# Fitting a nanobody to a squalene cyclase domain

How does a binder cover a greasy patch of protein that has charged groups set into it? Hydrocarbon side chains benefit from leaving water, while a covered carboxylate needs new hydrogen bonds to replace those it loses. That was the problem posed by this site on a squalene cyclase N-terminal domain-containing protein from lamiid plants.

The target sequence: MDDGRITISAYDTAWIALIEDVNGSDNPQFPSSLQWIIDNQLPDGSWGEAHFCPYDRLLNTLACVIALKSWTTHEDKIAEGIAIIKTLLDMCKLENVESMICGFEVIFPALLERARNLGIEIPSDTPFVKEICAARDLKFERCSNRSKISLVCASREKL

The starting nanobody, 116 residues long: EVQLVESGGGLVQAGGSLRLFCAASGFTFSLNIMAWLRQAPGKRREWVALIGFKGSTTYADSVKDRFTISRDNAKNTVSLQMNSLKPEDTAIYFCARSDLNLDTLWGQGTQVTVSS

Predicted structure:
Amino acid sequence: MDDGRITISAYDTAWIALIEDVNGSDNPQFPSSLQWIIDNQLPDGSWGEAHFCPYDRLLNTLACVIALKSWTTHEDKIAEGIAIIKTLLDMCKLENVESMICGFEVIFPALLERARNLGIEIPSDTPFVKEICAARDLKFERCSNRSKISLVCASREKL
Amino acid sequence: EVQLVESGGGLVQAGGSLRLFCAASGFTFSLNIMAWLRQAPGKRREWVALIGFKGSTTYADSVKDRFTISRDNAKNTVSLQMNSLKPEDTAIYFCARSDLNLDTLWGQGTQVTVSS
């Protein structure tokens, strides 16, 4: 029974770690979040909870790799994370889409773009990635065609 | 249009409690990190509490164990329960969101004044 455990999401922690200190350029605002990432890489190079779900593990690991790369730190951990991401992509199949968290089709392409901008090389020509990006594009098309909620969709497009 | 509207501020005696609310509209609330920041007169803005997509929370040391951030994705609201308030907590409190590009949007703020 672990009801007393603090709920810590590697995904959330990675995004928190990316926030810059307003007063000290090139320093994280929340250095303990970055330290958590450094301290909690799993033996296989990934990040996430012990219960394995390839979609969750993929999101958690990619986000943590992005956080470490953004701060140009721990290149050995980054390399291990990139290697396991390639394996996790092969495990993610479209027939298992019910295992995906809500919003995966927006989050995952956004993480891929951020990784690309940081020079992180991740295979993006797979059928899984193509289908997820197509689902994202279709969702944006539907939002653009809606009347009074197009402001909501425009905000998401600016992401 | 994207909006963050804070409410619940006011005057309270030291040792008292206050609950702030933030109503969000114009963006996909569940895909954004939400936060509370504050700015006291003559001081720099500081973060107070932050809550992530999956509910992970982080607090400034000065408010830890006294303040609780929570979010309600069904109502598109973020709240900050503030207990054991001190005069040092006197500030304008801002609701904020950070999207997937780390672009941060702020509300106009709500004043909290803690008298001794």
């Amino acid at each position: 029974m672990d009801d007393g455990r603090i709920t810590i999401s590697a995904y959330d922690t990675a995004w928190i770690a990316l926030i810059e200190d307003v007063n000290g350029s090139d320093n994280p605002q929340f250095p303990s979040s970055l330290q958590w990432i450094i301290d909690n890489q799993l033996p296989d190079g990934s990040w996430g909870e012990a219960h394995f779900c390839p979609y969750d593990r993929l999101l958690n690991t990619l986000a943590c790799v992005i956080a470490l790369k953004s701060w140009t730190t721990h290149e050995d951990k980054i390399a291990e994370g990139i290697a396991i991401i390639k394996t996790l992509l092969d495990m993610c199949k479209l027939e298992n889409v019910e295992s995906m968290i809500c919003g995966f089709e927006v989050i995952f392409p956004a993480l891929l773009e951020r990784a690309r901008n940081l020079g992180i090389e991740i295979p993006s020509d797979t059928p899984f990635v193509k289908e997820i990006c197509a689902a994202r594009d279709l969702k944006f098309e539907r939002c653009s065609n809606r009347s009074k909620i197009s402001l909501v969709c425009a905000s998401r497009e600016k992401l | 249009e994207v909006q963050l509207v804070e409410s619940g501020g006011g005057l309270v005696q030291a040792g008292g409690s206050l609950r702030l609310f933030c109503a969000a509209s114009g963006f996909t609330f569940s895909l954004n990190i939400m936060a509370w920041l504050r700015q006291a007169p003559g001081k720099r803005r500081e973060w107070v509490a932050l809550i992530g997509f999956k509910g992970s929370t982080t607090y400034a040391d000065s408010v830890k164990d006294r303040f609780t951030i929570s979010r309600d994705n069904a109502k598109n609201t973020v709240s900050l329960q503030m207990n054991s308030l001190k005069p040092e907590d006197t500030a304008i409190y801002f609701c904020a969101r950070s999207d997937l590009n780390l672009d941060t949007l702020w509300g106009q703020g709500t004043q909290v004044t803690v008298s001794s």

Numbering runs sequentially along each chain and follows no antibody scheme. Every structure and every effect on binding here was computed by a predictive model, and none was measured. In each round, a script edited the best design so far, called the incumbent.

In the starting model, the binder's three variable loops (CDR1, CDR2 and CDR3) all met the target. CDR2 hydrogen-bonded to target Asp12, while CDR1 and CDR3 rested on helices bearing target Trp15, Val106, Ile107 and Ala110.

## CDR1 and the helical face

Round 1 tried Gly26Ser, at a CDR1 position with no lasting hold on the target. For this variant, the interface was predicted to bind no differently, and the starting design remained the incumbent. Serine found no steady partner either, which probably explains the indifference.

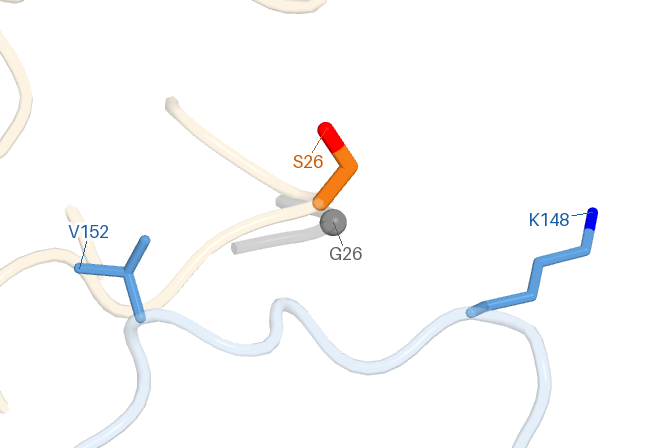
Gly26Ser near target Lys148 and Val152, with the old residue in gray, the new one in orange and the target's residues in blue. The close-ups each come from a single predicted structure, whose polar contacts are dashed; the text counts only contacts that most of the models share.

Round 2 made Thr28Phe, replacing another CDR1 residue that lacked a regular contact. Predicted binding resembled that of the incumbent, so the edit was dropped. The ring lay against target Phe140 and the binder shifted its pose, but the added contact brought no clear net gain.

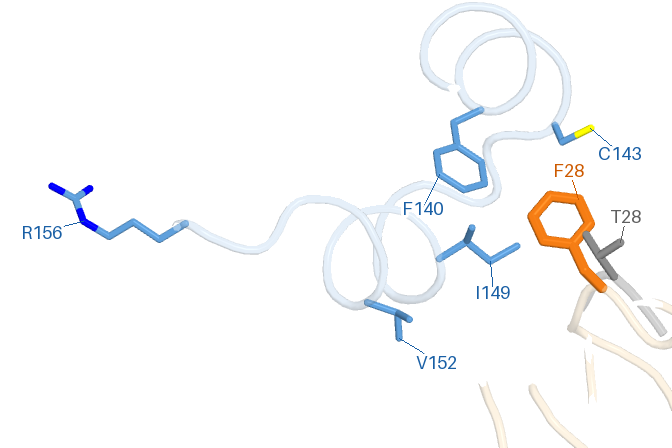
Thr28Phe with target Phe140, Cys143 and Ile149.

Round 3 combined Leu31Ser/Leu102Ala. In CDR1, Leu31 had rested on target Val106 and Ile107, and in CDR3, Leu102 had met target Trp15, Leu18 and Arg114. Relative to the incumbent, the pair made the modelled interaction far weaker, and it was discarded. The binder could no longer be placed with confidence. Lost hydrophobic packing is the likely cause, though the blame cannot be divided between the edits.

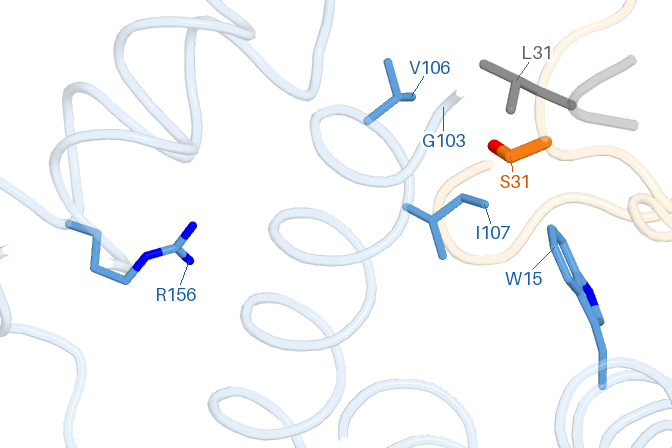
Leu31Ser with target Trp15, Val106 and Ile107.

## CDR3 and CDR1 around the rim

Round 4 introduced Asp99Glu in CDR3, where the aspartate had no consistent target contact. The edit rendered the binder less potent in the prediction, leaving its pose uncertain and the incumbent in place. Since the charge was unchanged, the extra length may have disturbed the loop.

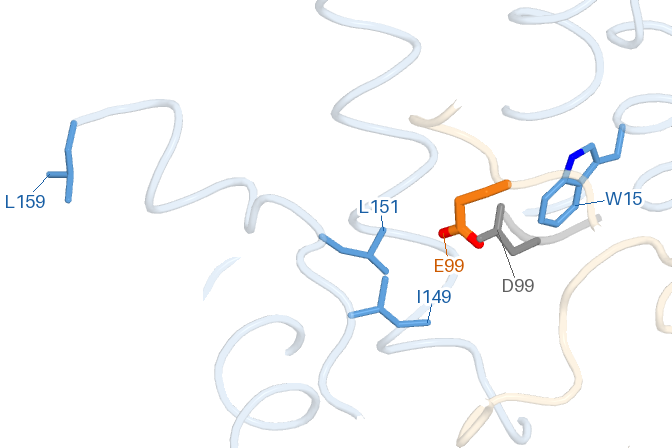
Asp99Glu with target Trp15, Ile149 and Leu159.

Round 5 changed the same unengaged aspartate with Asp99Asn. Computed binding was preserved, and the incumbent stayed. Asparagine likewise formed no steady contact. It has nearly the shape of aspartate but is neutral, suggesting that the negative charge was dispensable here.

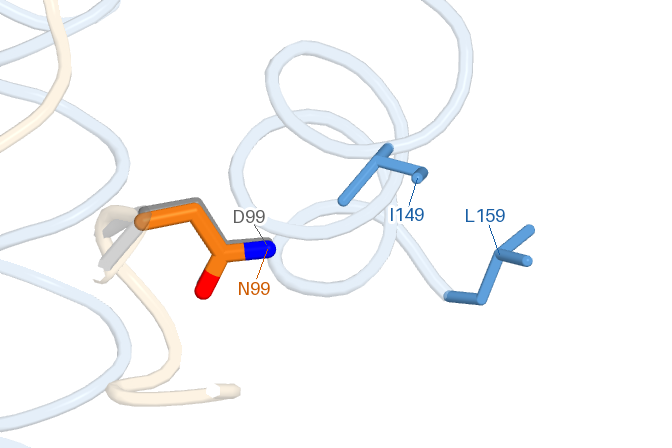
Asp99Asn with target Ile149 and Leu159.

Round 6 tested Phe27Tyr, adding a hydroxyl to a CDR1 ring that had no stable partner on the target. The variant behaved as a compromised binder in the model and was set aside. In a shifted pose, Tyr27 met target Cys143 and Arg146, and binder Phe29 reached target Lys139, but binder Leu102 lost target Leu18. The new peripheral contacts may have come at the expense of a more valuable central fit.

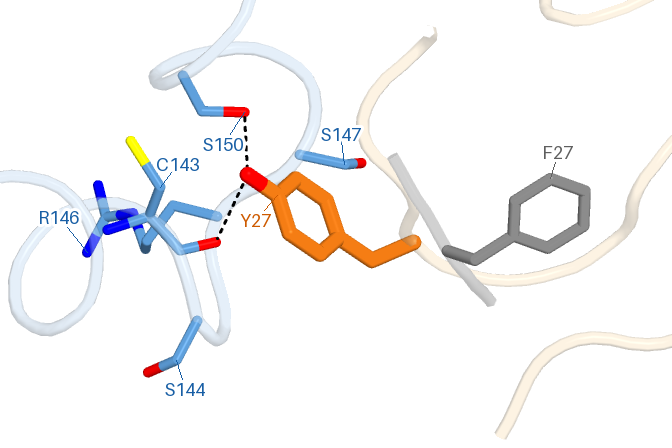
Phe27Tyr near target Cys143 and Arg146, with the old binder laid onto the new pose.

Round 7 paired Ile33Trp/Asp99Phe. Ile33 in CDR1 had leaned on target Trp15, while Asp99 had held nothing steadily. For this variant, the interface was predicted to bind worse, and neither edit was kept. No reliable pose emerged. The large rings may have crowded the interface or distorted the loops, but their separate effects are unknown.

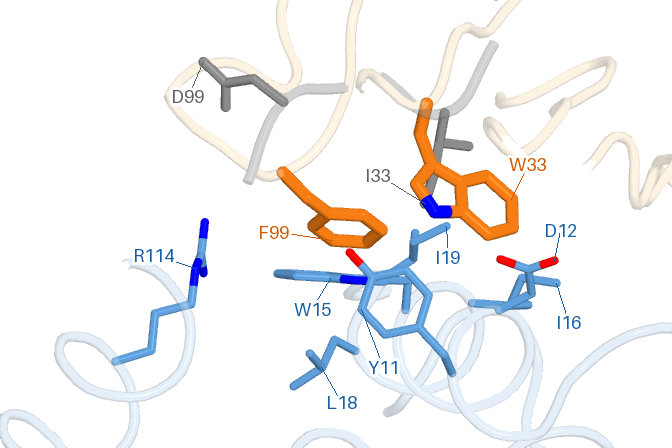
Ile33Trp/Asp99Phe with target Trp15, Ile16 and Ile19.

Round 8 made Asn101Val, at a CDR3 residue that only grazed target Arg114 and Leu159. Modelled binding trailed that of the incumbent, which was retained. The variant's placement was uncertain, and such faint original contacts do not explain the loss. Valine branches close to the backbone and might have resisted a loop shape that asparagine allowed.

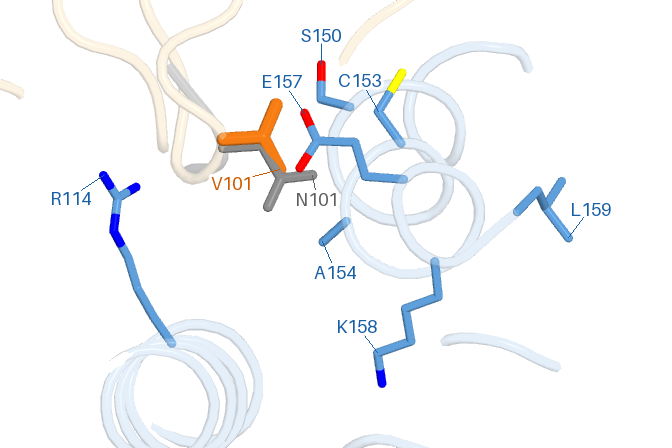
Asn101Val with target Arg114, Lys158 and Leu159.

Round 9 tried Asp99Met, giving a flexible, nonpolar side chain to a position without a firm target contact. Relative to the incumbent, this made the predicted interaction weaker, and the edit was dropped. There was no trustworthy pose to inspect. Like glutamate, methionine may have been too long for the local loop geometry.

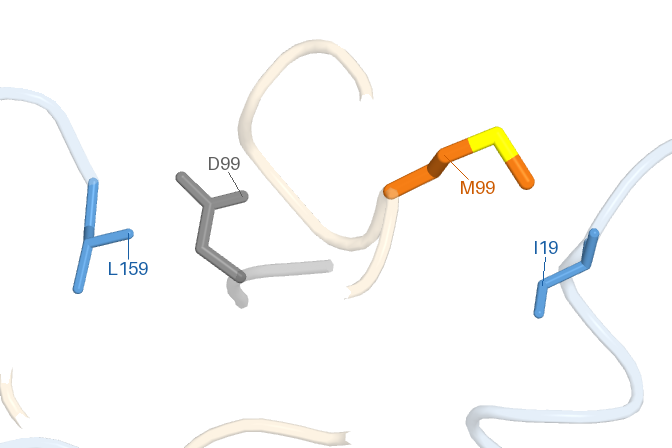
Asp99Met laid onto the earlier design's pose, with target Ile19 and Leu159.

Round 10 replaced that same aspartate through Asp99Leu. The edit rendered the binder less potent in the model, again without a dependable pose, and aspartate stayed. Leucine branches as aspartate does, but its side chain cannot hydrogen-bond. With only asparagine tolerated, the position seemed to need a short polar residue, perhaps to support CDR3 itself.

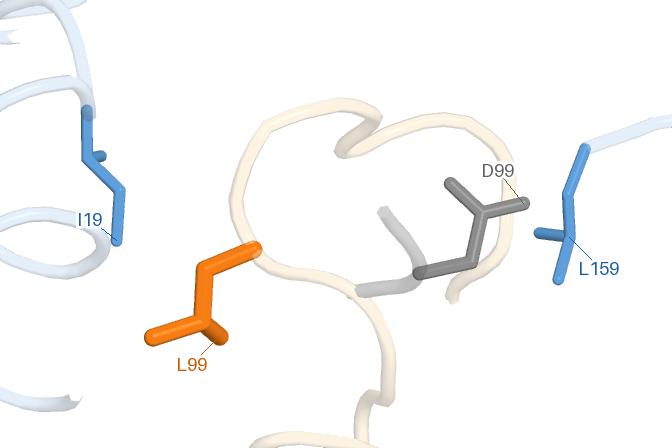
Asp99Leu superimposed on the earlier design's pose, with target Ile19 and Leu159.

## CDR2 and the neighbouring hydrophobic patch

Round 11 made Leu50Lys in CDR2, where leucine had nestled against target Ile16 and Phe30. Predicted binding was severely impaired, and the edit was rejected. The model settled on no convincing arrangement. Lysine would have brought a charge among nonpolar side chains, which probably offered nothing to repay its removal from water.

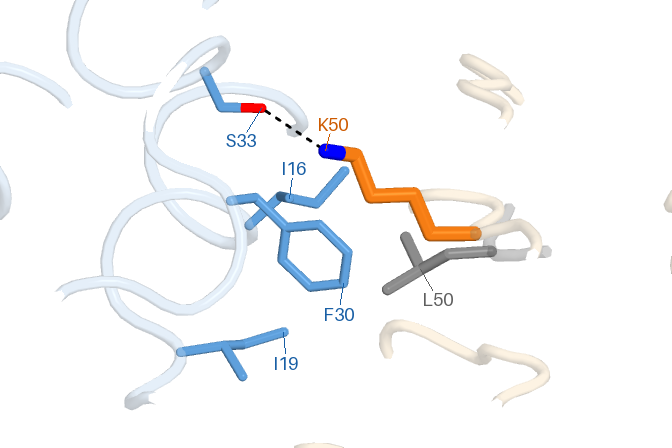
Leu50Lys with target Ile16, Ile19 and Phe30.

Round 12 tested Lys54Arg. This CDR2 lysine had touched target Ser9 and Asp12, and its backbone had hydrogen-bonded to the latter. In the prediction, the variant behaved as a binder equivalent to the incumbent, so lysine remained. Arginine kept the backbone bond, lay against target Tyr11, Asp12 and Ile101, and formed a salt bridge with target Asp56. The cost of desolvating and ordering the charged pair may have cancelled its attraction.

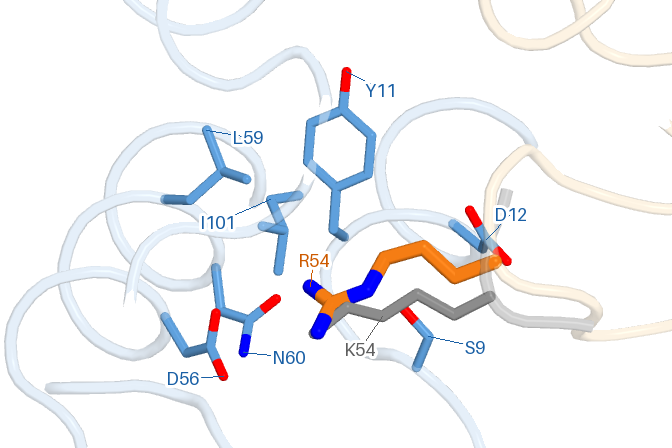
Lys54Arg with target Tyr11, Asp12, Asp56 and Ile101.

Round 13 combined Gly26Arg/Leu100Phe. Gly26 had no regular partner, whereas Leu100 in CDR3 had sat against target Trp15 and Ala110. For this variant, the computed interface bound worse, and both edits were dropped. The pose was unresolved. Phenylalanine may have fitted the leucine's space poorly, but the earlier tolerance of serine at position 26 does not clear the much larger arginine.

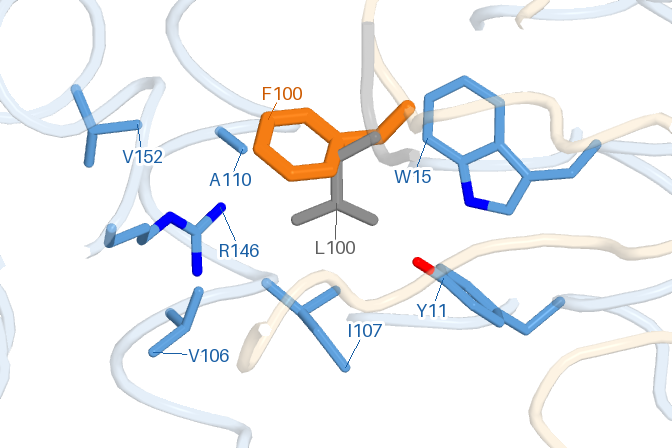
Leu100Phe with target Trp15, Ile107 and Ala110.

## The CDR2 turn around target Asp12

Round 14 introduced Gly52Tyr, at a CDR2 glycine that just brushed target Asp12. Predicted binding trailed far behind that of the incumbent, which stood. No credible pose was found. The bulky ring probably lacked room beside the turn whose backbone bonded to that aspartate.

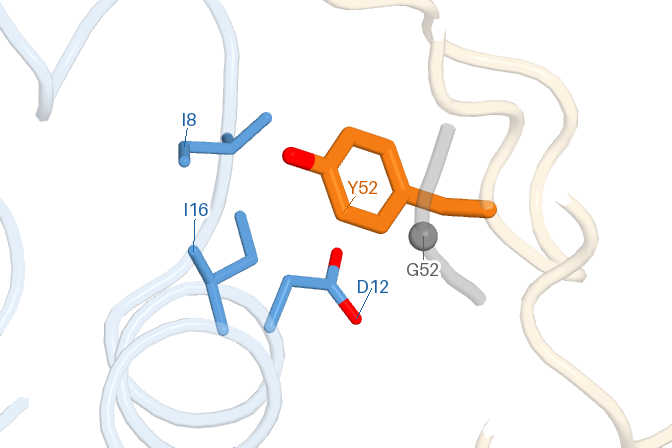
Gly52Tyr with target Ile8, Asp12 and Ile16.

Round 15 paired Ser56Asn/Thr58Ala in CDR2. Ser56 had hydrogen-bonded to the backbone of target Ser9 and had lain against target Asp12, bonding to it through both side chain and backbone. Thr58 had only skimmed target Ile16 and Phe30. Relative to the incumbent, the pair made the predicted interaction stronger, and this variant became the new incumbent.

The pose shifted. Asn56 bonded to the backbones of target Thr7 and Ser9 and fitted against target Ile8, Ser9 and Asp12. Its backbone bond to that aspartate survived, though the side-chain bond did not. Ala58 settled on target Phe30, and binder Leu50 gained target Ile19. The amide's longer reach and alanine's smaller bulk could both have helped, but neither was tested alone.

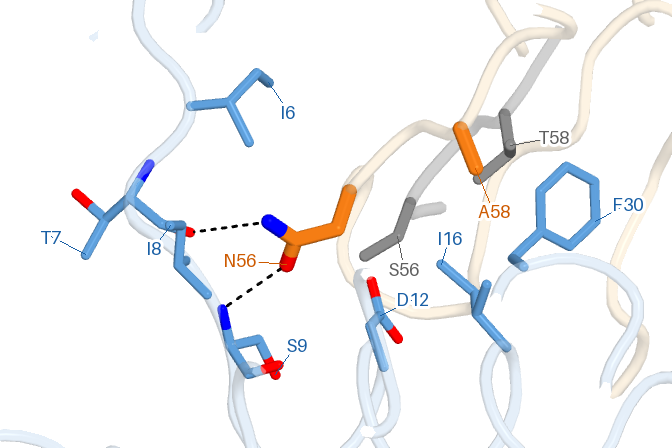
Ser56Asn/Thr58Ala with target Thr7, Ser9, Asp12 and Phe30.

Round 16 added Gly52Ala to that design, in which the glycine still made only glancing contact with target Asp12. The edit rendered the binder far more potent in the model and was carried forward. The new methyl group pressed against target Asp12 and Ile16, although binder Leu50 lost its contact with target Ile19. Taken with the tyrosine result, this suggests a small cavity that glycine left empty, alanine filled and a ring overfilled. Alanine may also have stiffened the turn.

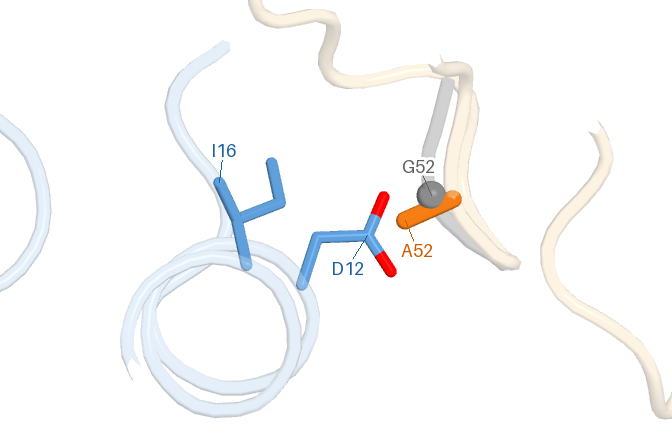
Gly52Ala with target Asp12 and Ile16.

## CDR3 along the target's Trp15 helix

Round 17 tried Leu102Ile, where the CDR3 leucine had spanned target Trp15, Leu18 and Arg114. Computed binding was greatly impaired, so leucine was kept. Of those partners, isoleucine retained only Trp15. The two side chains are isomers of similar greasiness, which points to shape: moving the branch toward the backbone apparently cost the reach needed to cover the patch.

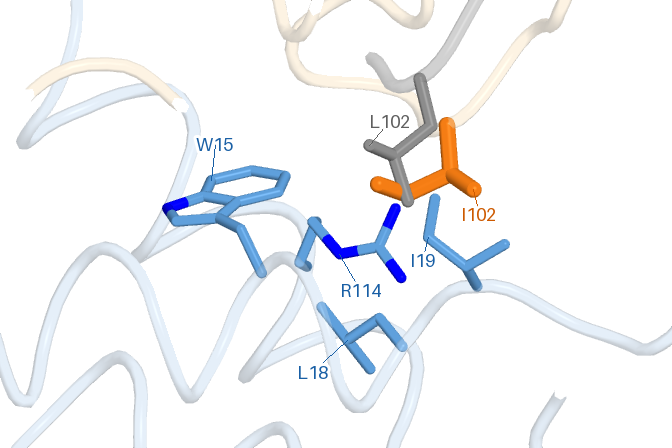
Leu102Ile with target Trp15, Leu18 and Arg114.

Round 18 made Ser98Ile, at a CDR3 serine with no persistent target contact. The variant behaved as an improved binder in the prediction and took over as incumbent. Ile98 reached target Ile19, and binder Leu50 regained its contact with the same residue. Together they probably shielded more of that hydrophobic side chain from water.

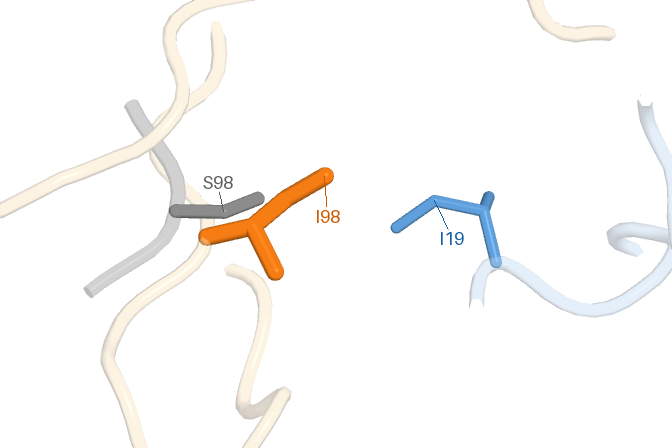
Ser98Ile with target Ile19.

## The interface as a whole

The best design overall carried Gly52Ala/Ser56Asn/Thr58Ala/Ser98Ile. It was predicted to bind far better than the starting nanobody, and its interface was modelled with confidence.

Its sequence: EVQLVESGGGLVQAGGSLRLFCAASGFTFSLNIMAWLRQAPGKRREWVALIAFKGNTAYADSVKDRFTISRDNAKNTVSLQMNSLKPEDTAIYFCARIDLNLDTLWGQGTQVTVSS

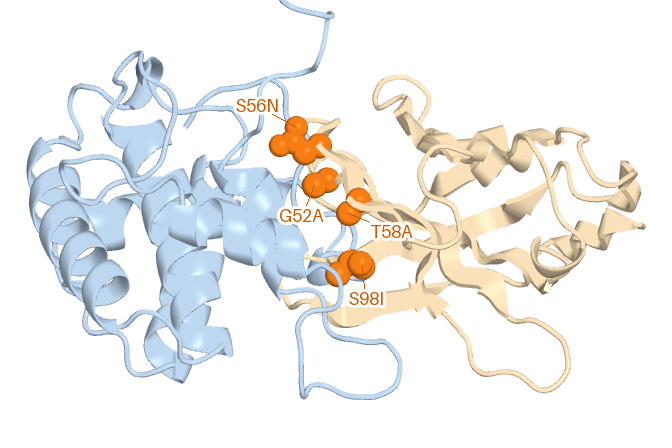
The whole final complex, with the target in pale blue, the binder in pale orange and the side chains that differ from the start as orange spheres.

For the polar part of this site, the predictions favored a close-fitting CDR2. The backbone of binder residues 53 to 55, along with that of Asn56, supplied hydrogen bonds to target Asp12, while the Asn56 side chain engaged the backbone of the adjoining target loop. Alanine was the best fit tried at binder position 52, and Asn56 and Ala58 were favored as a pair.

For the greasy part, they favored aliphatic side chains of particular shapes: binder Leu50 and Ile98 on target Ile19, and binder Leu102 across target Trp15, Leu18 and Arg114. Binder Leu31 and Leu100 covered the helix around target Ile107, although neither was edited alone. The binder's framework contributed too, with its untested Arg44 on target Asn23 and Trp47 on target Ile19, Val22 and Gln29.

The predictions argued against lysine at binder position 50, a large ring at 52, tyrosine at 27, valine at 101, isoleucine at 102, and longer or nonpolar residues at 99. Extra contacts at the rim and an added salt bridge earned no clear advantage. The strongest predicted binding came from keeping the backbone bonds to target Asp12 and filling nearby gaps with side chains just large enough to fit.